An isoleucine on a loop of the target, a bacterial FAS1 domain-containing protein, is the landmark of the site considered here. Side chains from two helices of a 69-residue minibinder gather around it. All structures and outcomes below reflect a computational prediction of the interface, and none was measured in a laboratory.

Target sequence: MKNWTSPMSLLLLLFFAFSNAQEPQNEQSSTSLIHFGNSILSNTENTTSHSVLLAALRASDLDCLLDYDAQFTVFAPSNAAFNKLSDVTKKLLLNPDNKEKLKAIMSYHIIAGKLSASNILRAMCRGNGEASFTTILGEKITATMNGIDIVLTDNKGNKAKIVTADSEQSNGFIHEIDSVFFPVNLF

Starting binder sequence: SEEFPKELASKLLKKLAKLLKKAGASDKEKKKKLKRITQFVKAILKEDMDPEDKEELLEKYKKEIDELD

Co-folded model of the target and the binder:
Amino acid sequence: MKNWTSPMSLLLLLFFAFSNAQEPQNEQSSTSLIHFGNSILSNTENTTSHSVLLAALRASDLDCLLDYDAQFTVFAPSNAAFNKLSDVTKKLLLNPDNKEKLKAIMSYHIIAGKLSASNILRAMCRGNGEASFTTILGEKITATMNGIDIVLTDNKGNKAKIVTADSEQSNGFIHEIDSVFFPVNLF
Amino acid sequence: SEEFPKELASKLLKKLAKLLKKAGASDKEKKKKLKRITQFVKAILKEDMDPEDKEELLEKYKKEIDELD
């Protein structure tokens, strides 16, 4: 059986391990002080329900951005959220010729800065039940309440619910969502 | 006042914990909903926002929690 443990895959894992060990902090330093323990990228690498997201981030060259020290907020679709996409859409996203479209879609899930669930709730209170946030793509997503849930709506009218909020990482927040956002002028 | 939203959030978290313990295995969707409410009540409690905004949000969640009781 051919396997995913090819020499190339092992070299990538060793590279990441050596890069982290290259940090010249004291080796037993507390991660809560100055240590960048789990970045958004590292958390995604260690979360099996986000394996499709990780592959999409790597294929679109956004993985390096999310390992950087700047603060980000990621609305992270689960594997189940990606599985809800039509087979046509999945094939389009897996096609290497569509790399720039994949990058736009993934960028539409990323906000510069820290945006906690309570920040979103507060913004909705101030906005008469609605708040908009600009992603790093430059397009907005809109937050509203549906019962107990924060529902995010993309510019095409697709809705995604936050199912696990406020996963705090060294460089921001991850909010798990149950659907994938799409920018307006992509297809 | 700042004390009232903190007291309300604490009462809601205690009620949520009790409801989560009572939820059986067959109530997976109810458990998921209770866990999401718990996340949001905790987030509101931690946020630096006006106590009036906290109270408004917490009252919305109290209404939803009471319907699940």
């Amino acid at each position: 059986m051919k396997n995913w443990t090819s020499p190339m895959s092992l070299l990538l894992l060793l590279f990441f391990a050596f890069s982290n060990a290259q940090e010249p902090q004291n080796e037993q330093s507390s991660t809560s002080l100055i240590h960048f323990g789990n970045s958004i990228l590292s958390n995604t690498e260690n979360t099996t329900s986000h394996s499709v997201l990780l592959a999409a981030l790597r294929a679109s060259d956004l993985d390096c951005l999310l390992d950087y020290d700047a603060q980000f907020t990621v609305f992270a679709p689960s594997n189940a959220a990606f599985n809800k996409l039509s087979d046509v859409t999945k094939k389009l996203l897996l096609n290497p010729d569509n790399k720039e479209k994949l990058k736009a879609i993934m960028s539409y899930h990323i906000i510069a800065g820290k945006l906690s669930a309570s920040n979103i709730l507060r913004a909705m209170c101030r906005g008469n039940g609605e708040a908009s946030f600009t992603t790093i793509l430059g397009e907005k997503i809109t937050a509203t309440m549906n019962g107990i849930d924060i529902v995010l709506t993309d510019n095409k009218g697709n809705k995604a619910k936050i199912v696990t909020a406020d996963s705090e990482q060294s460089n921001g927040f991850i909010h798990e969502i149950d659907s994938v956002f799409f920018p307006v002028n992509l297809f | 006042s700042e004390e009232f939203p903190k007291e309300l959030a604490s009462k809601l978290l205690k009620k949520l914990a009790k409801l989560l313990k009572k939820a059986g295995a067959s109530d997976k969707e109810k458990k998921k909903k209770l866990k999401r409410i718990t996340q949001f009540v905790k987030a509101i409690l931690k946020e630096d926002m006006d106590p009036e905004d906290k109270e408004e949000l917490l009252e919305k969640y109290k209404k939803e929690i009471d319907e699940l009781d």

That isoleucine is Ile148, and in the starting design it meets Lys33, Arg36 and Ile37 from the binder's second helix and Tyr61 and Glu64 from its third. Nearby, target residues Ala117, Leu121 and Ile150 form a nonpolar patch under binder Phe40. The site also carries charges, including target Asp149, Lys161, Arg122 and Arg126. Each trial mutates the best design so far and is compared with it.

## Trial 1: position 36

Arg36→Gln makes predicted binding weaker. In the starting design, binder Arg36 forms a salt bridge with target Asp149 and lies against Ile148 and Val163, although it also sits near the like charge of target Lys161. The variant cannot be placed on the target with confidence, so its contacts are unknown. Glutamine is shorter and uncharged, which suggests that the salt bridge and the reach of arginine outweigh any repulsion. Arg36 is retained.

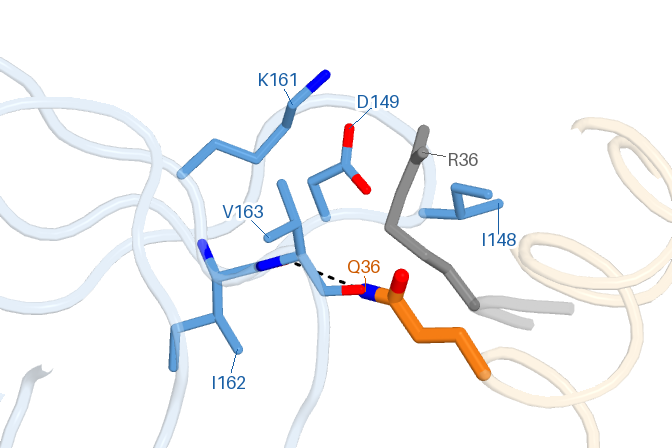
Arg36→Gln beside target Ile148, Asp149, Lys161 and Val163, with the old side chain in gray, the new one in orange and target residues in blue. Dashes in these pictures mark polar contacts in a single prediction; the discussion ignores those that don't recur across predictions.

## Trial 2: position 40

For the Phe40→Leu variant, the computed strength of binding shrinks. The phenylalanine ring extends from the second helix onto target Ala117, Leu121 and Ile150, whereas no reliable arrangement emerges with leucine. Because leucine is also nonpolar, the patch probably needs the breadth or flat shape of a ring as well. The mutation is dropped.

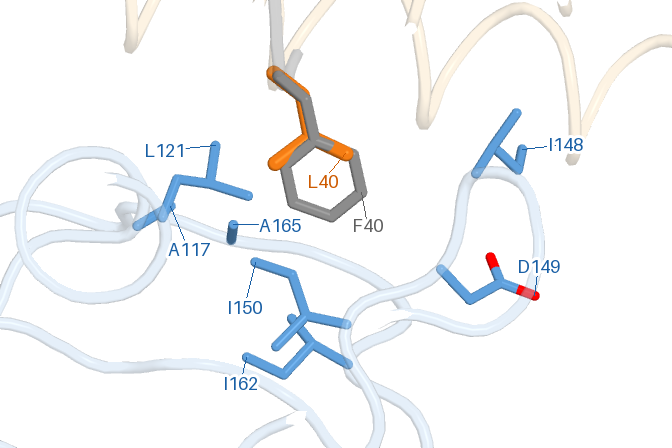
Phe40→Leu with target Ala117, Leu121, Ile150 and their neighbors.

## Trial 3: positions 43 and 61

Calculations indicate that Ala43→Thr + Tyr61→His disfavors complex formation with the target. Binder Ala43 only grazes target Ala117, Ser118 and Asp166, while Tyr61 rests on target Met145 and Ile148 and hydrogen-bonds to the Ile148 backbone. The variant's position on the target is uncertain. Histidine may be too short to reproduce the tyrosine contacts, or threonine may crowd its surroundings, and the trial cannot separate these effects. Neither mutation is kept.

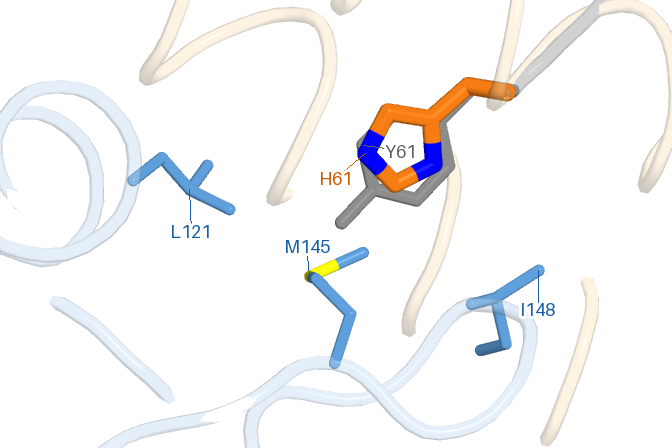
Tyr61→His, overlaid on the earlier design's pose, with target Leu121, Met145 and Ile148.

## Trial 4: positions 53 and 57

Asp53→Tyr + Leu57→Val is evaluated for its effect on binding, and the prediction is unfavorable. On the binder's third helix, Asp53 has only marginal contact with target Cys125 and Arg126, and Leu57 sits against target Leu121 and Cys125. No dependable complex is obtained after the change. Valine has less reach than leucine and suits helices less well, while tyrosine removes a negative charge near an arginine, so either could be responsible. The starting design stays in place.

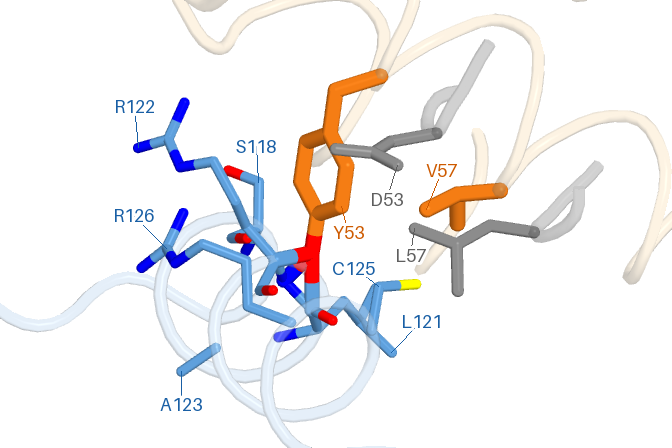
Asp53→Tyr + Leu57→Val near target Leu121, Arg122, Cys125 and Arg126.

## Trial 5: position 33

Lys33→Val weakens modelled binding. Binder Lys33 leans on target Ile148, presumably through the hydrocarbon part of its long side chain, and the valine variant has no well-defined placement. A short, branched residue may fail to span the gap or may unsettle the second helix, despite being nonpolar like its neighbor across the interface. Lys33 remains.

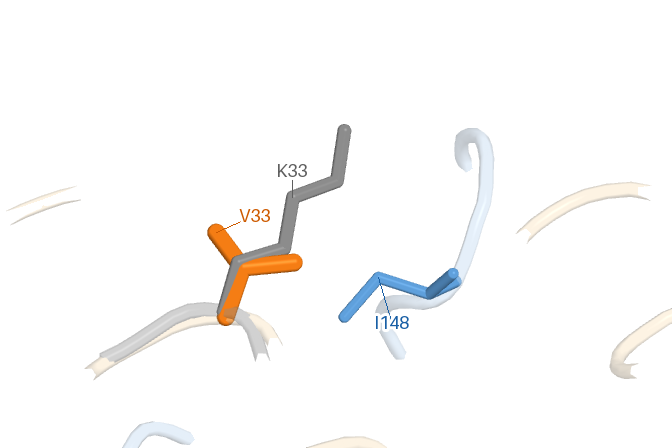
Lys33→Val, superimposed on the earlier design's pose, next to target Ile148.

## Trial 6: position 40

With Phe40→Asn, the expected strength of binding falls. The ring that covers target Ala117, Leu121 and Ile150 gives way to a small polar amide, and the prediction no longer settles on a complex. Burying an amide against hydrocarbon side chains costs it hydrogen bonds to water with little in return, which plausibly adds to the loss of ring surface. The mutation is discarded.

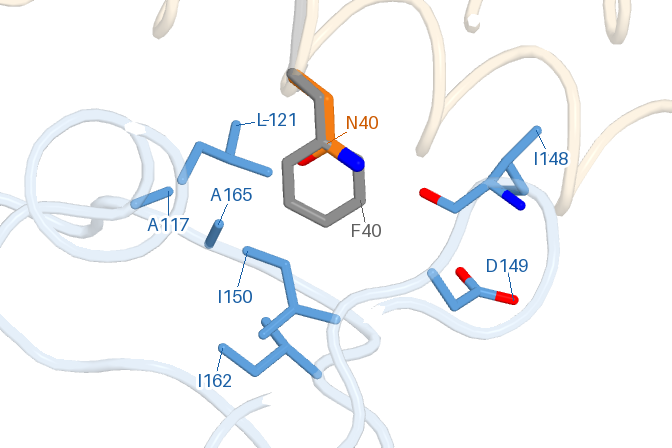
Phe40→Asn, laid onto the earlier design's pose, among target Ala117, Leu121 and Ile150.

## Trial 7: positions 36 and 37

By calculation, Arg36→Ser + Ile37→Met disfavors association with the target. Both original binder residues touch target Ile148, and Arg36 also pairs with target Asp149. The new side chains cannot be located reliably at the interface. Loss of the salt bridge would agree with the glutamine result in trial 1, but a contribution from methionine cannot be excluded. Neither change is carried forward.

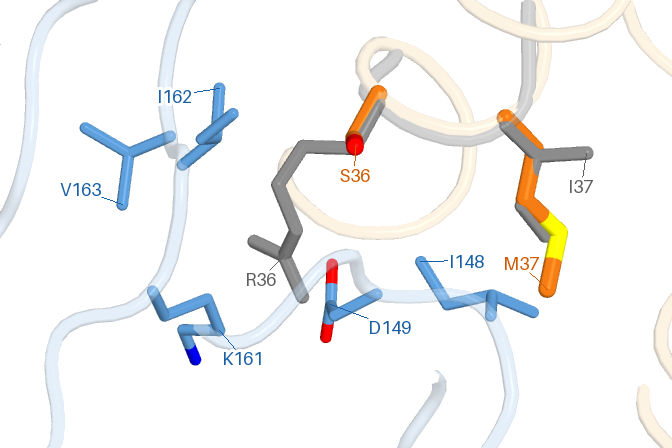
Arg36→Ser + Ile37→Met, overlaid on the earlier design's pose, with target Ile148, Asp149, Lys161 and Val163.

## Trial 8: positions 40 and 47

For Phe40→Asp + Glu47→Lys, the predicted effect on binding is unfavorable. Glu47, in a binder loop, hydrogen-bonds to target Ser118 and Asn119 and forms a salt bridge with target Arg122. The variant yields no trustworthy geometry. In the original arrangement, aspartate would put a charge on the nonpolar patch that Phe40 covers, and lysine would face a like charge. Both are plausible penalties, although their shares are unknown, and both mutations are dropped.

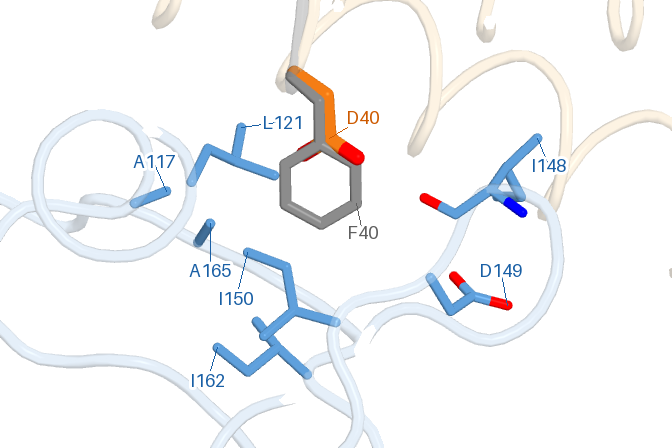
Phe40→Asp, superimposed on the earlier design's pose, with target Ala117, Leu121 and Ile150.

## Trial 9: positions 56 and 61

Glu56→Leu + Tyr61→Ile makes computed binding weaker. Binder Glu56 contacts target Cys125, and Tyr61 lies across target Met145 and Ile148. How the variant would sit is unresolved. Isoleucine offers neither an aromatic ring nor a hydroxyl for the Ile148 backbone, which is a reasonable explanation, though the change at position 56 may also matter. The starting design is still the best design so far.

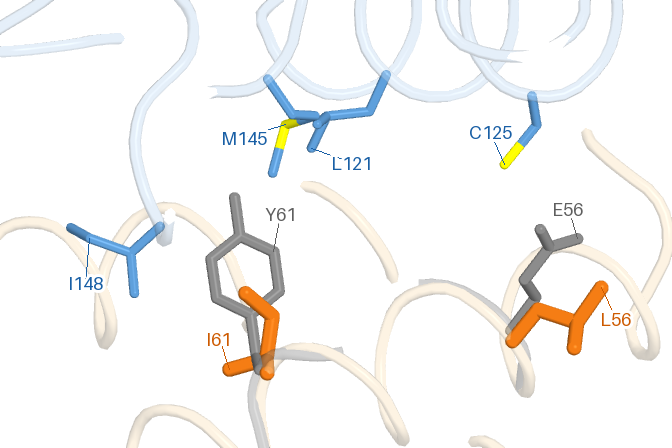
Glu56→Leu + Tyr61→Ile, laid onto the earlier design's pose, with target Leu121, Cys125, Met145 and Ile148.

## Trial 10: positions 39 and 40

For the Gln39→Lys + Phe40→Tyr variant, the predicted strength of binding grows. Binder Lys39 keeps the hydrogen bond that glutamine made to the backbone of target Ala165. Tyr40 stays on target Ala117 and Ile150 but loses contact with Leu121, and binder Arg36 no longer touches target Val163.

These contacts do not explain the gain, and neither mutation can be credited alone. Tyrosine does preserve the six-membered ring missing from the leucine, asparagine and aspartate variants. Both mutations enter the best design so far.

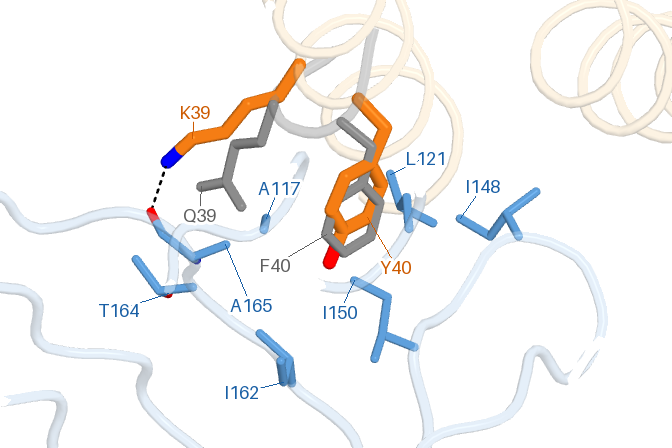
Gln39→Lys + Phe40→Tyr with target Ala117, Leu121, Ile150 and Ala165.

## Trial 11: positions 57 and 61

Calculations indicate that Leu57→Val + Tyr61→Phe strongly disfavors complex formation. Both substitutions look conservative, yet the binder loses its well-defined position. Phenylalanine lacks the hydroxyl with which Tyr61 can bond to the backbone of target Ile148, and valine shortens the side chain that reaches target Leu121 and Cys125. Each position has also featured in earlier setbacks, but always alongside another mutation, so their individual importance is an inference. Leu57 and Tyr61 are retained.

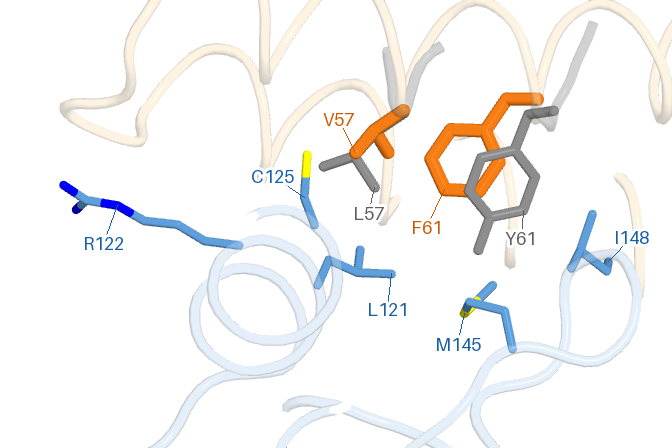
Leu57→Val + Tyr61→Phe facing target Leu121, Cys125, Met145 and Ile148.

## Trial 12: position 37

Ile37→Ala is evaluated for its effect on binding, and the prediction is strongly favorable. The smaller alanine still touches target Ile148. Around it, binder Tyr40 gains contact with target Leu121, and binder Arg36 leaves target Ile148 and returns to Val163.

Removing bulk opposite Ile148 may let the second helix seat more closely across the site. Alanine also favors helical structure more than isoleucine does, which could contribute. Ala37 is carried forward with Lys39 and Tyr40.

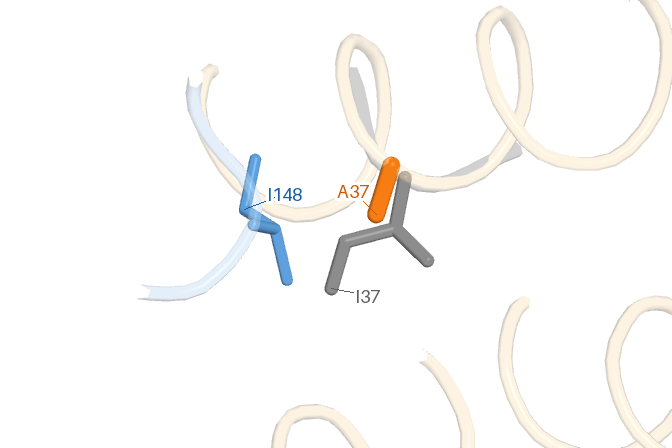
Ile37→Ala opposite target Ile148.

## Trial 13: position 40

Tyr40→Trp makes predicted binding much weaker. In the best design so far, Tyr40 fits among target Ala117, Leu121, Ile150 and Ala165, whereas tryptophan gives no convincing complex. Its fused rings are probably too large for this space. Together with the smaller residues tried earlier, this suggests a narrow preference for a single aromatic ring. Tyr40 stays.

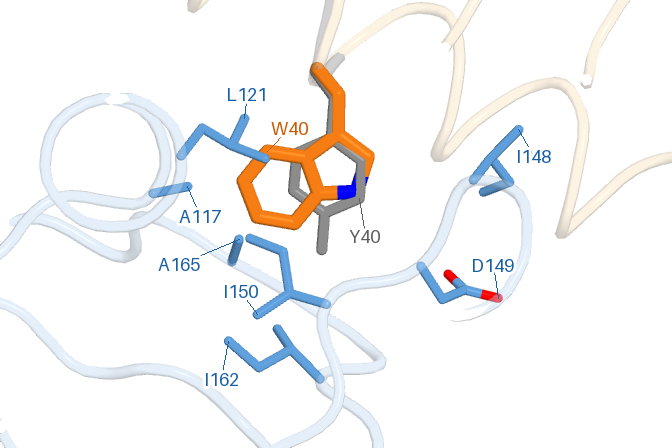
Tyr40→Trp, overlaid on the earlier design's pose, among target Ala117, Leu121, Ile150 and Ala165.

## Trial 14: positions 36 and 47

For the Arg36→Ser + Glu47→Arg variant, the modelled strength of binding shrinks sharply. Before the change, binder Arg36 pairs with target Asp149 and touches Val163, while Glu47 hydrogen-bonds to target Ser118 and Asn119. Afterward, no contacts can be assigned with confidence. Serine cannot make the salt bridge, and arginine at position 47 would bring positive charge near target Arg122. Either or both could account for the result, and neither is kept.

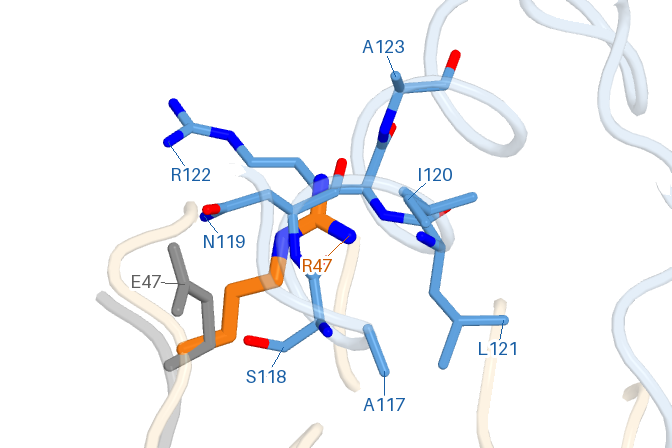
Glu47→Arg, superimposed on the earlier design's pose, near target Ser118, Asn119 and Arg122.

## Trial 15: position 19

Calculations indicate that Leu19→Met is roughly neutral toward complex formation. Position 19 belongs to the binder's first helix, and neither side chain makes a consistent contact with the target. An exchange between similar nonpolar residues away from the interface would be expected to matter little. The best design so far keeps Leu19.

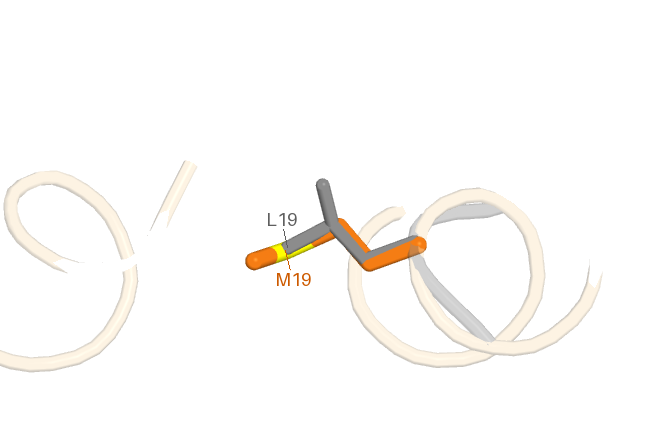
Leu19→Met, with no target residue close enough to be drawn.

## Trial 16: position 47

For Glu47→Gly, the computed effect on binding is favorable. Glycine gives up the hydrogen bonds to target Ser118 and Asn119 and only brushes Ser118. The backbone of neighboring binder Asp48 also loses its hydrogen bond to target Arg122.

The contacts therefore do not account for the improvement. Glycine may relax the binder loop, or spare it the cost of partly burying a carboxylate. The lysine and arginine tried here offer neither benefit, although each came with a second mutation. Gly47 is carried forward.

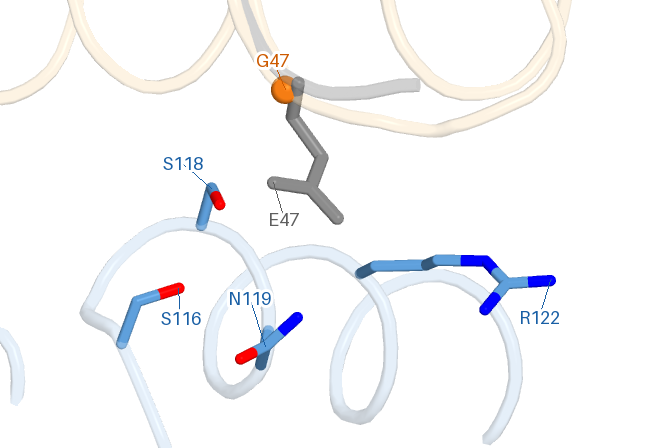
Glu47→Gly beside target Ser116, Ser118, Asn119 and Arg122.

## The final design and what the target prefers

The best design overall carries Ile37→Ala + Gln39→Lys + Phe40→Tyr + Glu47→Gly. It is predicted to bind far better than the starting design, and its interface is modelled with confidence.

Final binder sequence: SEEFPKELASKLLKKLAKLLKKAGASDKEKKKKLKRATKYVKAILKGDMDPEDKEELLEKYKKEIDELD

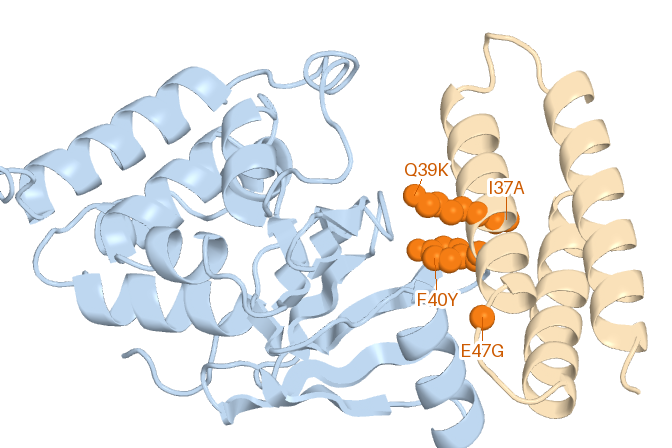
The whole final complex, with the target in pale blue, the binder in pale orange and the side chains that differ from the start as orange spheres.

The predictions favor a binder whose second helix places a single aromatic ring at position 40, over target Ala117, Leu121, Ile150 and Ala165. Tyrosine fills this role in the final design, while leucine, asparagine and tryptophan each fare worse than the ring they replace. They also favor a small residue, alanine, at position 37 opposite target Ile148, lysine over valine at position 33, and arginine at position 36 to pair with target Asp149. Lys39 holds a hydrogen bond to the backbone of target Ala165, though its own contribution is not isolated.

On the third helix, the predictions support keeping Leu57 against target Leu121 and Cys125, and Tyr61 against target Leu121, Met145 and Ile148 with its hydrogen bond to the Ile148 backbone. That evidence comes only from paired mutations. In the connecting loop, glycine is preferred to glutamate at position 47. Binder Asp50 and Asp53 form salt bridges with target Arg126 in the final model, but their value is not tested separately.

The changes to avoid, on these predictions, are abandoning the single ring at position 40, removing Arg36 and restoring bulk at position 37. With less certainty, the same applies to shortening Leu57, replacing Tyr61 and placing a positive charge at position 47 near target Arg122.